Researcher: The starting design is a 79-residue minibinder against a DinB-like domain-containing protein from Pseudomonadota.

Target: MNIFTTLRAMPDRFEQLLAQVPGDCLNWEPANWAGIPSERFSALGHLGHLLDIETLGYQVRIQRTLDETLPQLVSLDGYQLAQDNDYPHQDPAVQLARFRAARTHTVSWLQGLPPSAWGRRAHYGNYGEITLDGLVRLLVSHDHQHLAGMQWLLMRLNADQGLHLPLA

Starting binder: SEFEEAMTRRLDRLQAAPPDEEDAVADDLWAEFDRQVEAYARRYGGSLSLAREALKQLLAEIVASNYGLRIMEIVFVRR

The predicted pose of the binder on its target:
């Protein structure tokens, strides 16, 4: 499966997990976060985070990597964004549609780039100098991280609340 | 993929292992993980830190999706 097919599949994969969360549990948080493989987010928190990191994070980082010579890419404070954008009160259907549109734009944009673009370099935190190809692989990694976080959250919801949720 | 197959074999062994063998199987899993990080970096030309990040998150998803909380604890928390 190529990287573009993987990236395009993410909104459907996230939606499948989100659909397993009962509507009154979209903002549920466990009493104990130990073991979560991601940031400490509820189901609706993961959704808001994915959208914000797509539009304010990776789309900006991609643009700067294309426009500048060896830019210093910026990490976002995910918890501050969650607070500022009030994730618990966001409409899940609206935000999912926005994430789907943003991801579609990102992948279509990347697929339209000339081959030479993929070797363009940037500096990004603890990873040091990376190429655009490396940056896009970090986006895939970010998707895996939050899919794992959602799966963890669902397993904890079942265990802590006594719910009989489907397990993968 | 070669990574998913290698990890799945070891995760299956871990799931079946008695408690006194869990650490040895987990050690073998992480030794293979390290070999896969090096192979990934050679294949795609990236740094070891980028390769490690990419594969760690993929591993986390594999475990969370297919093995459950006990295996996640052994692999990610006890280590």
């Amino acid at each position: 499966m190529n990287i573009f097919t993987t990236l395009r599949a993410m909104p459907d994969r996230f939606e499948q997990l989100l659909a397993q969360v009962p509507g009154d549990c979209l903002n549920w948080e466990p009493a104990n976060w130990a073991g979560i493989p991601s940031e400490r987010f509820s189901a609706l928190g993961h959704l808001g985070h994915l959208l914000d990191i797509e539009t304010l994070g990776y789309q900006v980082r991609i643009q700067r990597t294309l426009d500048e010579t060896l830019p210093q890419l910026v990490s976002l404070d995910g918890y501050q964004l969650a607070q500022d954008n009030d994730y618990p009160h966001q409409d899940p259907a609206v935000q999912l549609a926005r994430f789907r549109a943003a991801r579609t734009h990102t992948v279509s944009w990347l697929q339209g780039l000339p081959p030479s673009a993929w070797g363009r370099r940037a500096h990004y935190g603890n990873y040091g100098e990376i190429t655009l190809d490396g940056l896009v692989r970090l986006l895939v990694s970010h998707d895996h991280q939050h899919l794992a976080g959602m799966q963890w959250l669902l397993m904890r919801l079942n265990a802590d609340q006594g719910l009989h949720l489907p397990l993968a | 993929s070669e990574f998913e197959e290698a990890m799945t074999r070891r995760l299956d062994r871990l799931q079946a292992a008695p408690p006194d063998e869990e650490d040895a199987v987990a050690d073998d899993l992480w030794a293979e993980f390290d070999r896969q990080v090096e192979a990934y970096a050679r294949r795609y030309g990236g740094s070891l830190s980028l390769a490690r990040e990419a594969l760690k998150q993929l591993l986390a998803e594999i475990v969370a999706s297919n093995y459950g909380l006990r295996i996640m604890e052994i692999v990610f928390v006890r280590r």

How does it sit?

Modeller: All structures and outcomes here are computed predictions, and real binding may differ. The binder's third helix runs along the target, from binder L50 near target I130 and L138 to binder S65, which hydrogen bonds to target Q151. Between them, binder E61 forms a salt bridge with target R13. Helix 2 rests against target R137, and helix 4 against target W152 and its neighbours.

Researcher: Binder M72, in helix 4, touches target P37 and W152. Tell me what M72->W does to affinity.

Modeller: It lowers predicted affinity sharply. Tryptophan keeps both contacts and hydrogen bonds to the backbone of target G35, but binder Y40, A64 and L69 lose contacts. The larger ring may disturb the surrounding fit.

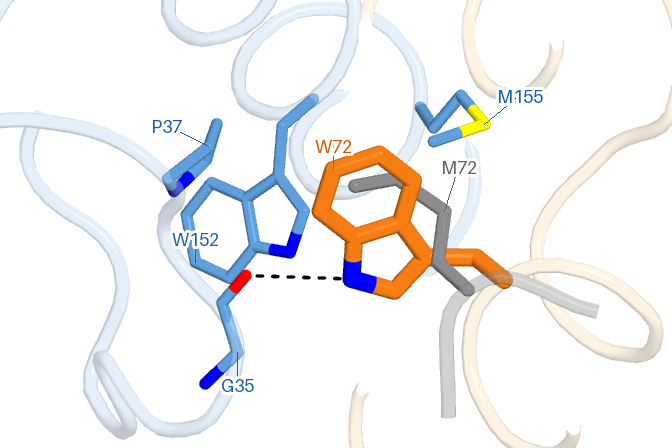
M72->W with target G35, P37 and W152; the old side chain is gray, the new one orange and target residues blue. Dashes in these pictures mark polar contacts in a single prediction; the text follows the consensus of the predictions, so the two can differ.

Researcher: Binder E53, in helix 3, lies against target Y127 and L138 and hydrogen bonds to S141. How does E53->Y alter the interaction?

Modeller: The modelled interaction is diminished. Tyrosine reaches target Q145 with a hydrogen bond, but those to S141 disappear and binder Y40 leaves target R137, probably a poor trade.

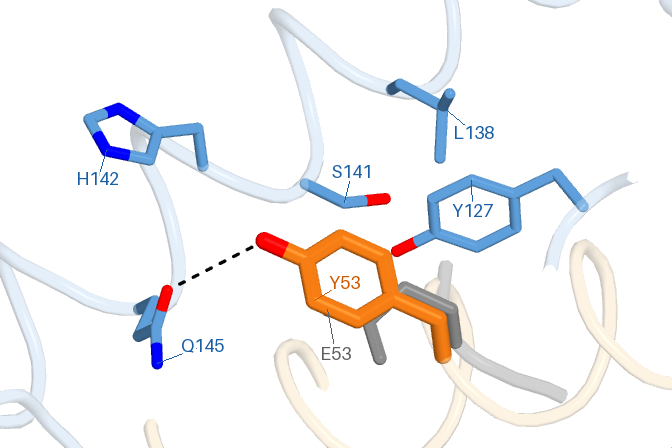
E53->Y with target Y127, L138, S141 and Q145.

Researcher: Binder Y40, in helix 2, rests on target R137. Is Y40->Q enhancing, neutral or detrimental?

Modeller: Strongly detrimental, by prediction. The variant cannot be placed reliably. The ring may help seat this version of the binder, but there are no dependable contacts to confirm that.

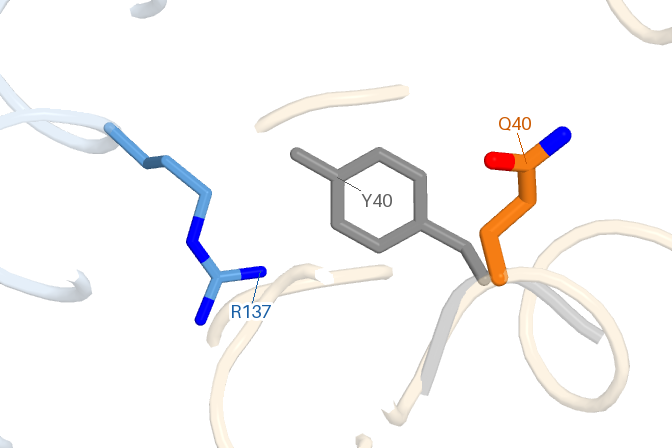
Y40->Q overlaid on the starting pose, with target R137.

Researcher: Binder A54, in helix 3, only grazes target S141. Would I regret ordering A54->I?

Modeller: No, predicted binding improves, and this becomes the current lead. Isoleucine reaches target R137, plausibly filling space that alanine leaves empty. Binder L50 also trades target G134 for Y127, and binder E53 loses its side-chain hydrogen bond to target S141.

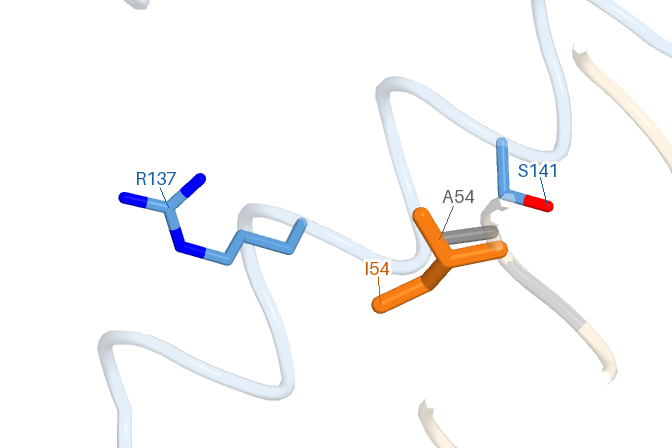
A54->I with target R137 and S141.

Researcher: Binder E53 still touches target Y127 and L138, with a backbone hydrogen bond to S141. What does E53->F do to affinity?

Modeller: It lowers computed affinity greatly. Phenylalanine meets target Y127 and L138, but the backbone bond goes. As with tyrosine, an aromatic ring may be too bulky to let the helix sit close.

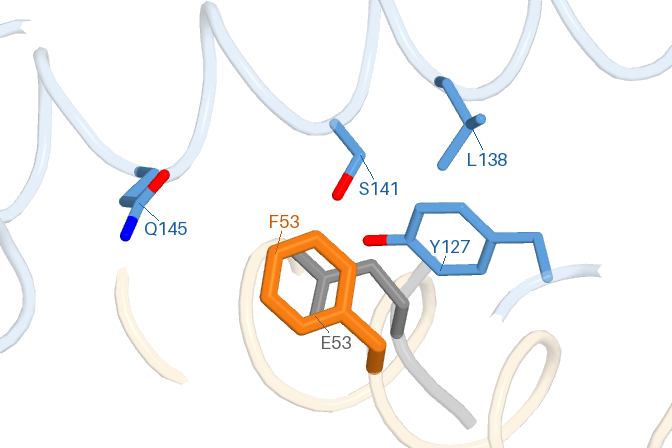
E53->F with target Y127, L138 and S141.

Researcher: Binder Q57, in helix 3, sits against target S141 and Q145. State how Q57->L alters the interaction.

Modeller: It is greatly diminished in the prediction, with no trustworthy pose. Leucine cannot hydrogen bond through its side chain, which probably suits these polar neighbours poorly.

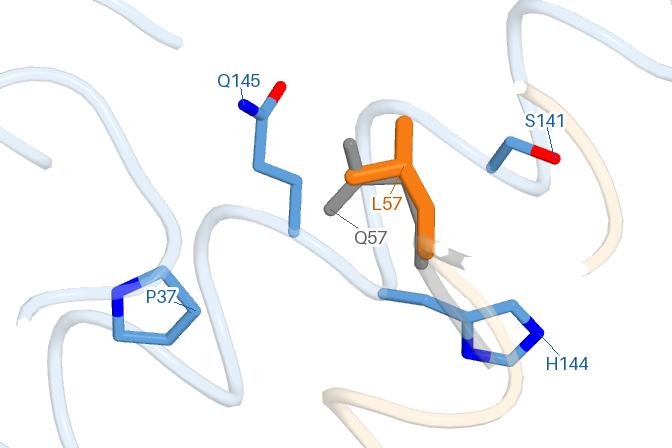
Q57->L with target S141, H144 and Q145.

Researcher: Further along that helix, binder A64 contacts target A148 and Q151. How would you classify A64->Q?

Modeller: Highly detrimental to predicted affinity, and the binder's placement becomes uncertain. The helices likely approach too closely here to accommodate glutamine.

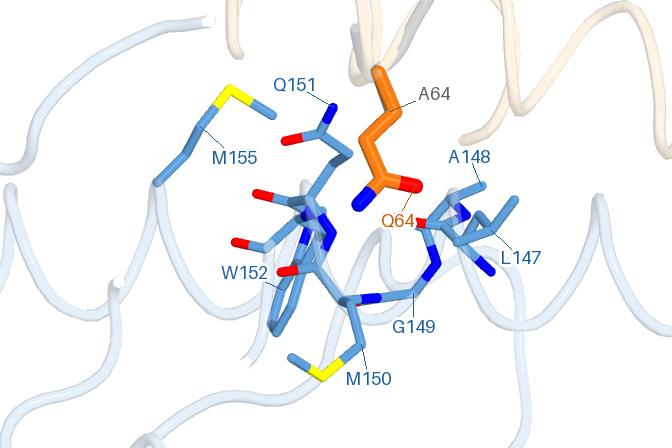
A64->Q overlaid on the current lead's pose, with target A148, Q151 and W152.

Researcher: Back to binder E53, beside target Y127, L138 and S141. Is E53->Q something I'd regret ordering?

Modeller: Not really; expected binding is about the same, so the current lead stays. Glutamine keeps the contact with target Y127 and the backbone bond to S141, though it loses L138. The negative charge seems dispensable.

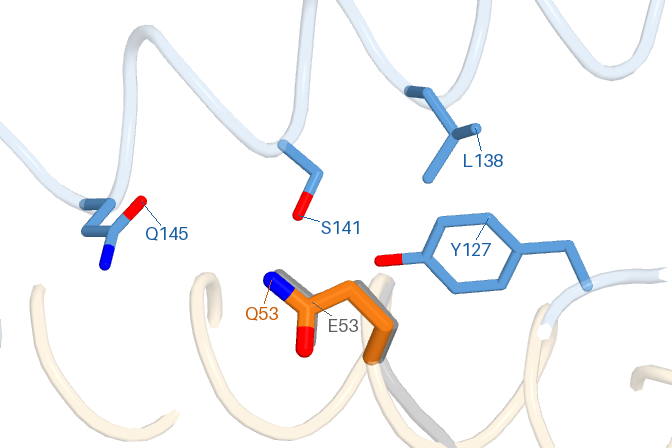
E53->Q with target Y127, L138 and S141.

Researcher: Binder L50, early in helix 3, nestles against target Y127 and L138. Tell me what L50->I does to affinity.

Modeller: It lowers modelled affinity substantially. Isoleucine touches target Y127 and I130 but misses L138. Binder S49 loses a hydrogen bond to the backbone of target N126, and binder M72 leaves target W152. Both side chains are hydrophobic, so branching nearer the backbone is the likely problem.

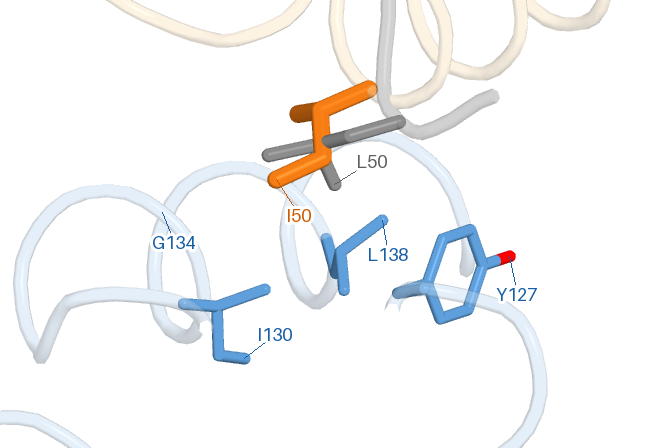
L50->I with target Y127, I130 and L138.

Researcher: Binder Y44, in helix 2, only brushes target R137 in the current lead. How does Y44->T alter the interaction?

Modeller: It leaves the predicted interaction essentially unaltered and is not kept. Threonine makes no consistent target contact, suggesting the ring contributes little here.

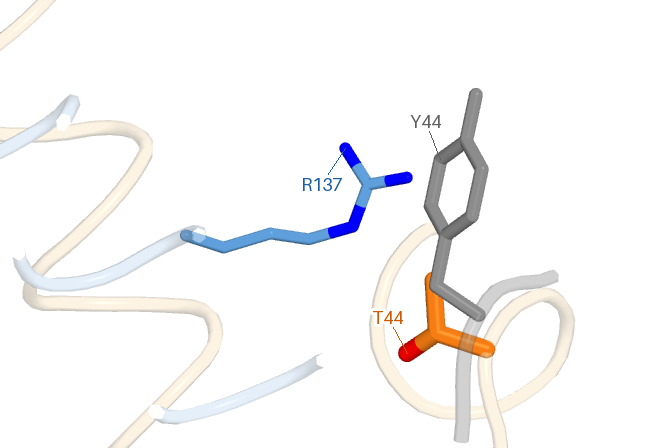
Y44->T with target R137.

Researcher: This round returns to binder E53, against target Y127 and L138 and backbone-bonded to S141. Is E53->T enhancing, neutral or detrimental?

Modeller: Enhancing, as modelled, so it joins A54->I in the current lead. Threonine gives up target L138 but hydrogen bonds to Y127 and keeps the backbone bond, while binder I54 gains contact with target S141. A short polar side chain may let the helix settle closer.

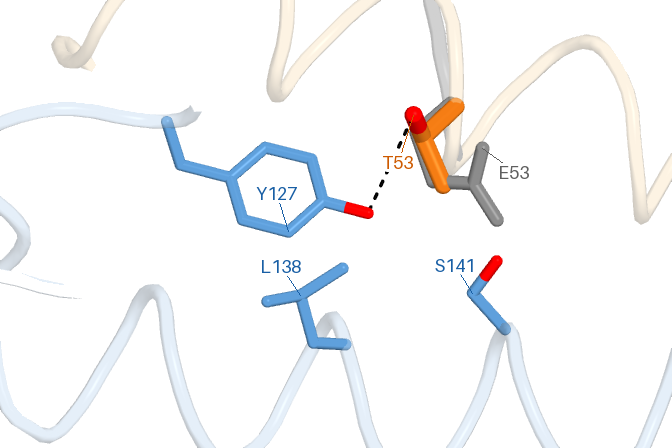
E53->T with target Y127, L138 and S141.

Researcher: Binder Q57 still lies against target S141 and Q145. What does Q57->N do to affinity?

Modeller: It raises predicted affinity and is carried forward. Asparagine keeps both contacts and adds a hydrogen bond to target S141. Being one carbon shorter probably positions its amide better for that hydroxyl.

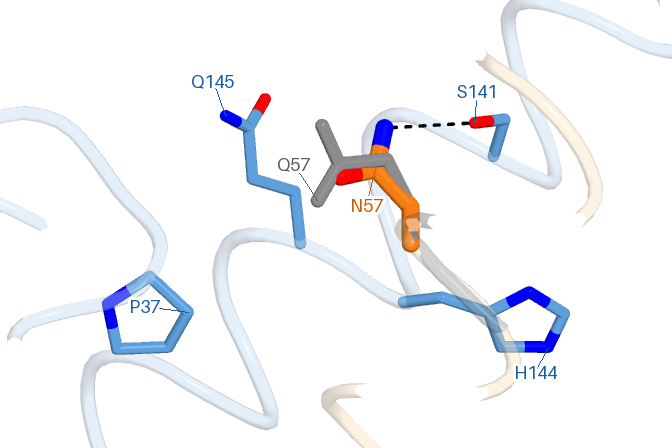
Q57->N with target S141, H144 and Q145.

Researcher: Binder L50 now touches target Y127, I130 and L138. State how the L50->D substitution alters the interaction.

Modeller: The computed interaction is severely diminished. Aspartate finds no stable contact and the binder shifts. Binder S47 and T53 lose their hydrogen bonds to target Y127, and binder E61 comes off target H144. Burying a charge in this hydrophobic patch is probably too costly.

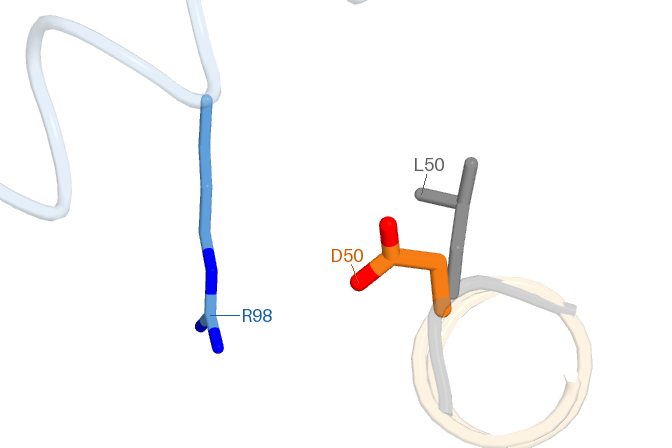
L50->D with the earlier binder overlaid on the variant's pose, and target R98 drawn.

Researcher: Binder S49, in helix 3, makes only glancing contact with target N126 and Y127. Classify S49->N for me.

Modeller: About neutral in the prediction, so serine stays. Asparagine hydrogen bonds to the backbone of target N126, while binder T53 loses its bond to target Y127. The gain and loss may cancel.

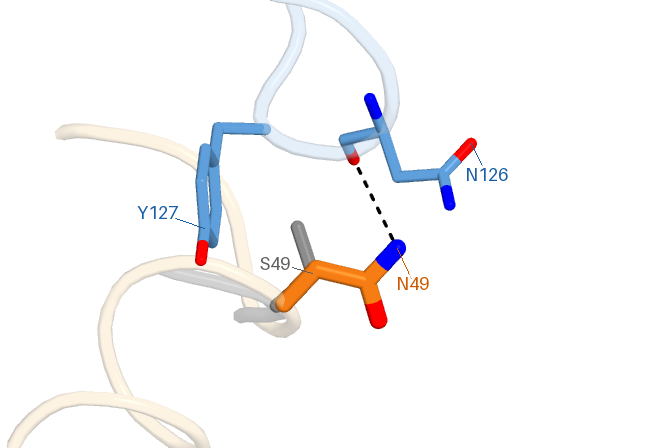
S49->N with target N126 and Y127.

Researcher: Binder M72 still rests on target P37 and W152. Would I regret ordering M72->W on the current lead?

Modeller: Not really; predicted binding is roughly unchanged, and methionine stays. Tryptophan again keeps those contacts and bonds to the backbone of target G35, while binder A60, A64 and L69 lose contacts. The improved helix 3 may cushion a substitution that is very costly in the starting design, though the similar contacts don't explain the difference.

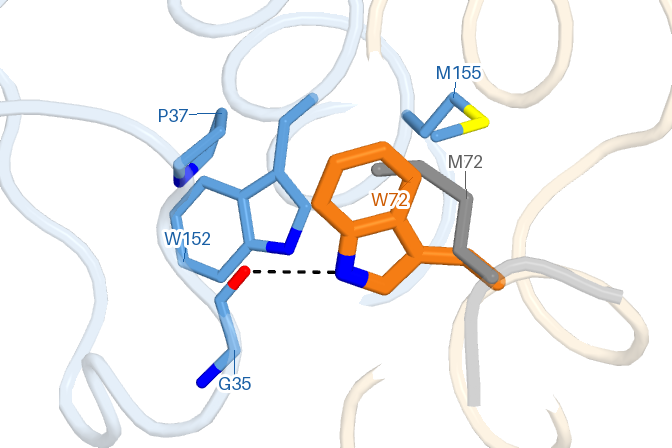
M72->W on the current lead, with target G35, P37 and W152.

Researcher: Binder L58, in helix 3, leans on target H144. Is L58->E a substitution I'd regret ordering?

Modeller: Not really; modelled binding hardly changes, and leucine is retained. Glutamate also touches target H144, so this contact apparently doesn't require a hydrophobic residue.

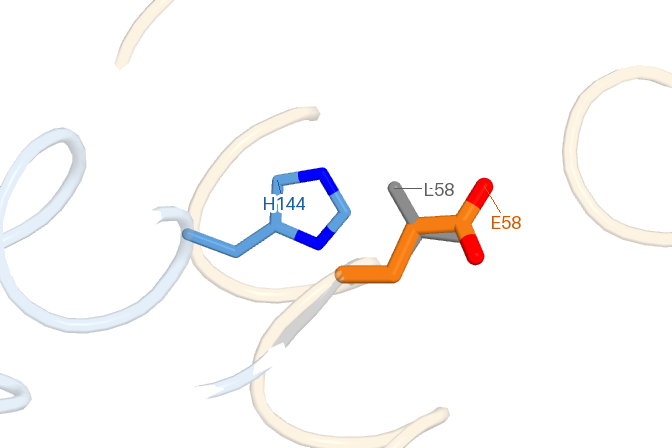
L58->E with target H144.

Researcher: Binder Y40 now only skims target R137. Tell me what Y40->D does to affinity.

Modeller: It leaves expected affinity about unchanged and is not adopted. Aspartate forms a salt bridge with target R137, but an exposed ion pair may gain little over contact with water. Glutamine here is very costly in the starting design; either aspartate's charge or the intervening substitutions could account for the contrast.

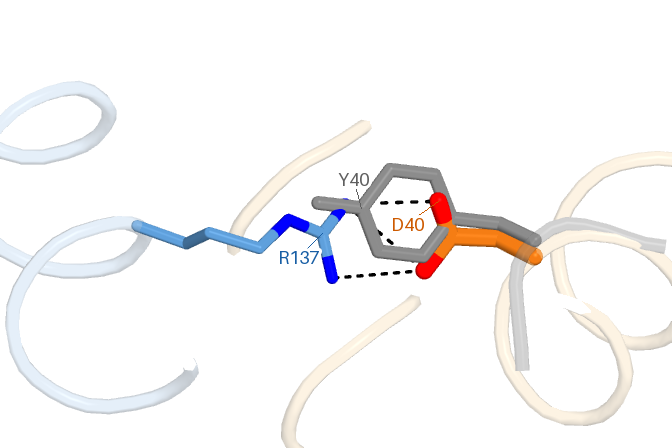
Y40->D with target R137.

Researcher: Which design is best overall?

Modeller: The one carrying E53->T, A54->I and Q57->N. It is predicted to bind far better than the start, with a confidently modelled interface.

Its sequence: SEFEEAMTRRLDRLQAAPPDEEDAVADDLWAEFDRQVEAYARRYGGSLSLARTILKNLLAEIVASNYGLRIMEIVFVRR

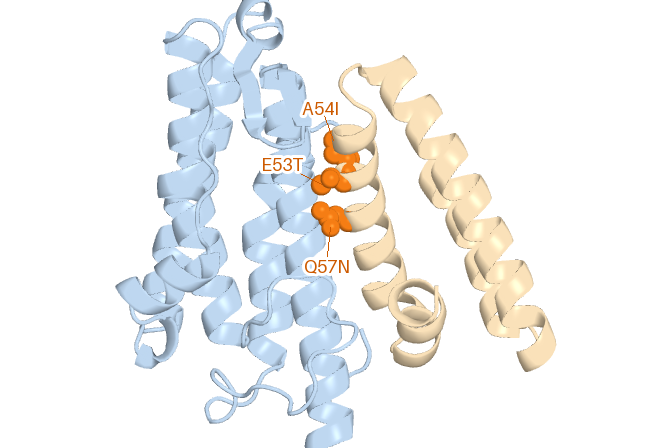
The final complex, with the target pale blue, the binder pale orange and side chains that differ from the start as orange spheres.

Researcher: So what does this target want from a binder?

Modeller: The predictions favor a closely fitted third helix. On the binder, that means leucine at 50 for the patch formed by target Y127, I130 and L138, and isoleucine at 54 to reach target R137. Short polar side chains do best at binder 53 and 57, where threonine hydrogen bonds to target Y127 and asparagine to target S141. Alanine suits binder 64, opposite target A148. Binder E61, S65 and L69 also hold contacts in both the starting and final designs, though no substitution tests them.

The predictions disfavor aromatics at binder 53, leucine at 57, glutamine at 64, and isoleucine or aspartate at 50. Tryptophan at 72 is at best neutral, and replacing the tyrosine at 40 ranges from harmless to very costly. Binder positions 44, 49 and 58 tolerate the substitutions tried. An added hydrogen bond seems to help mainly when the surrounding fit survives.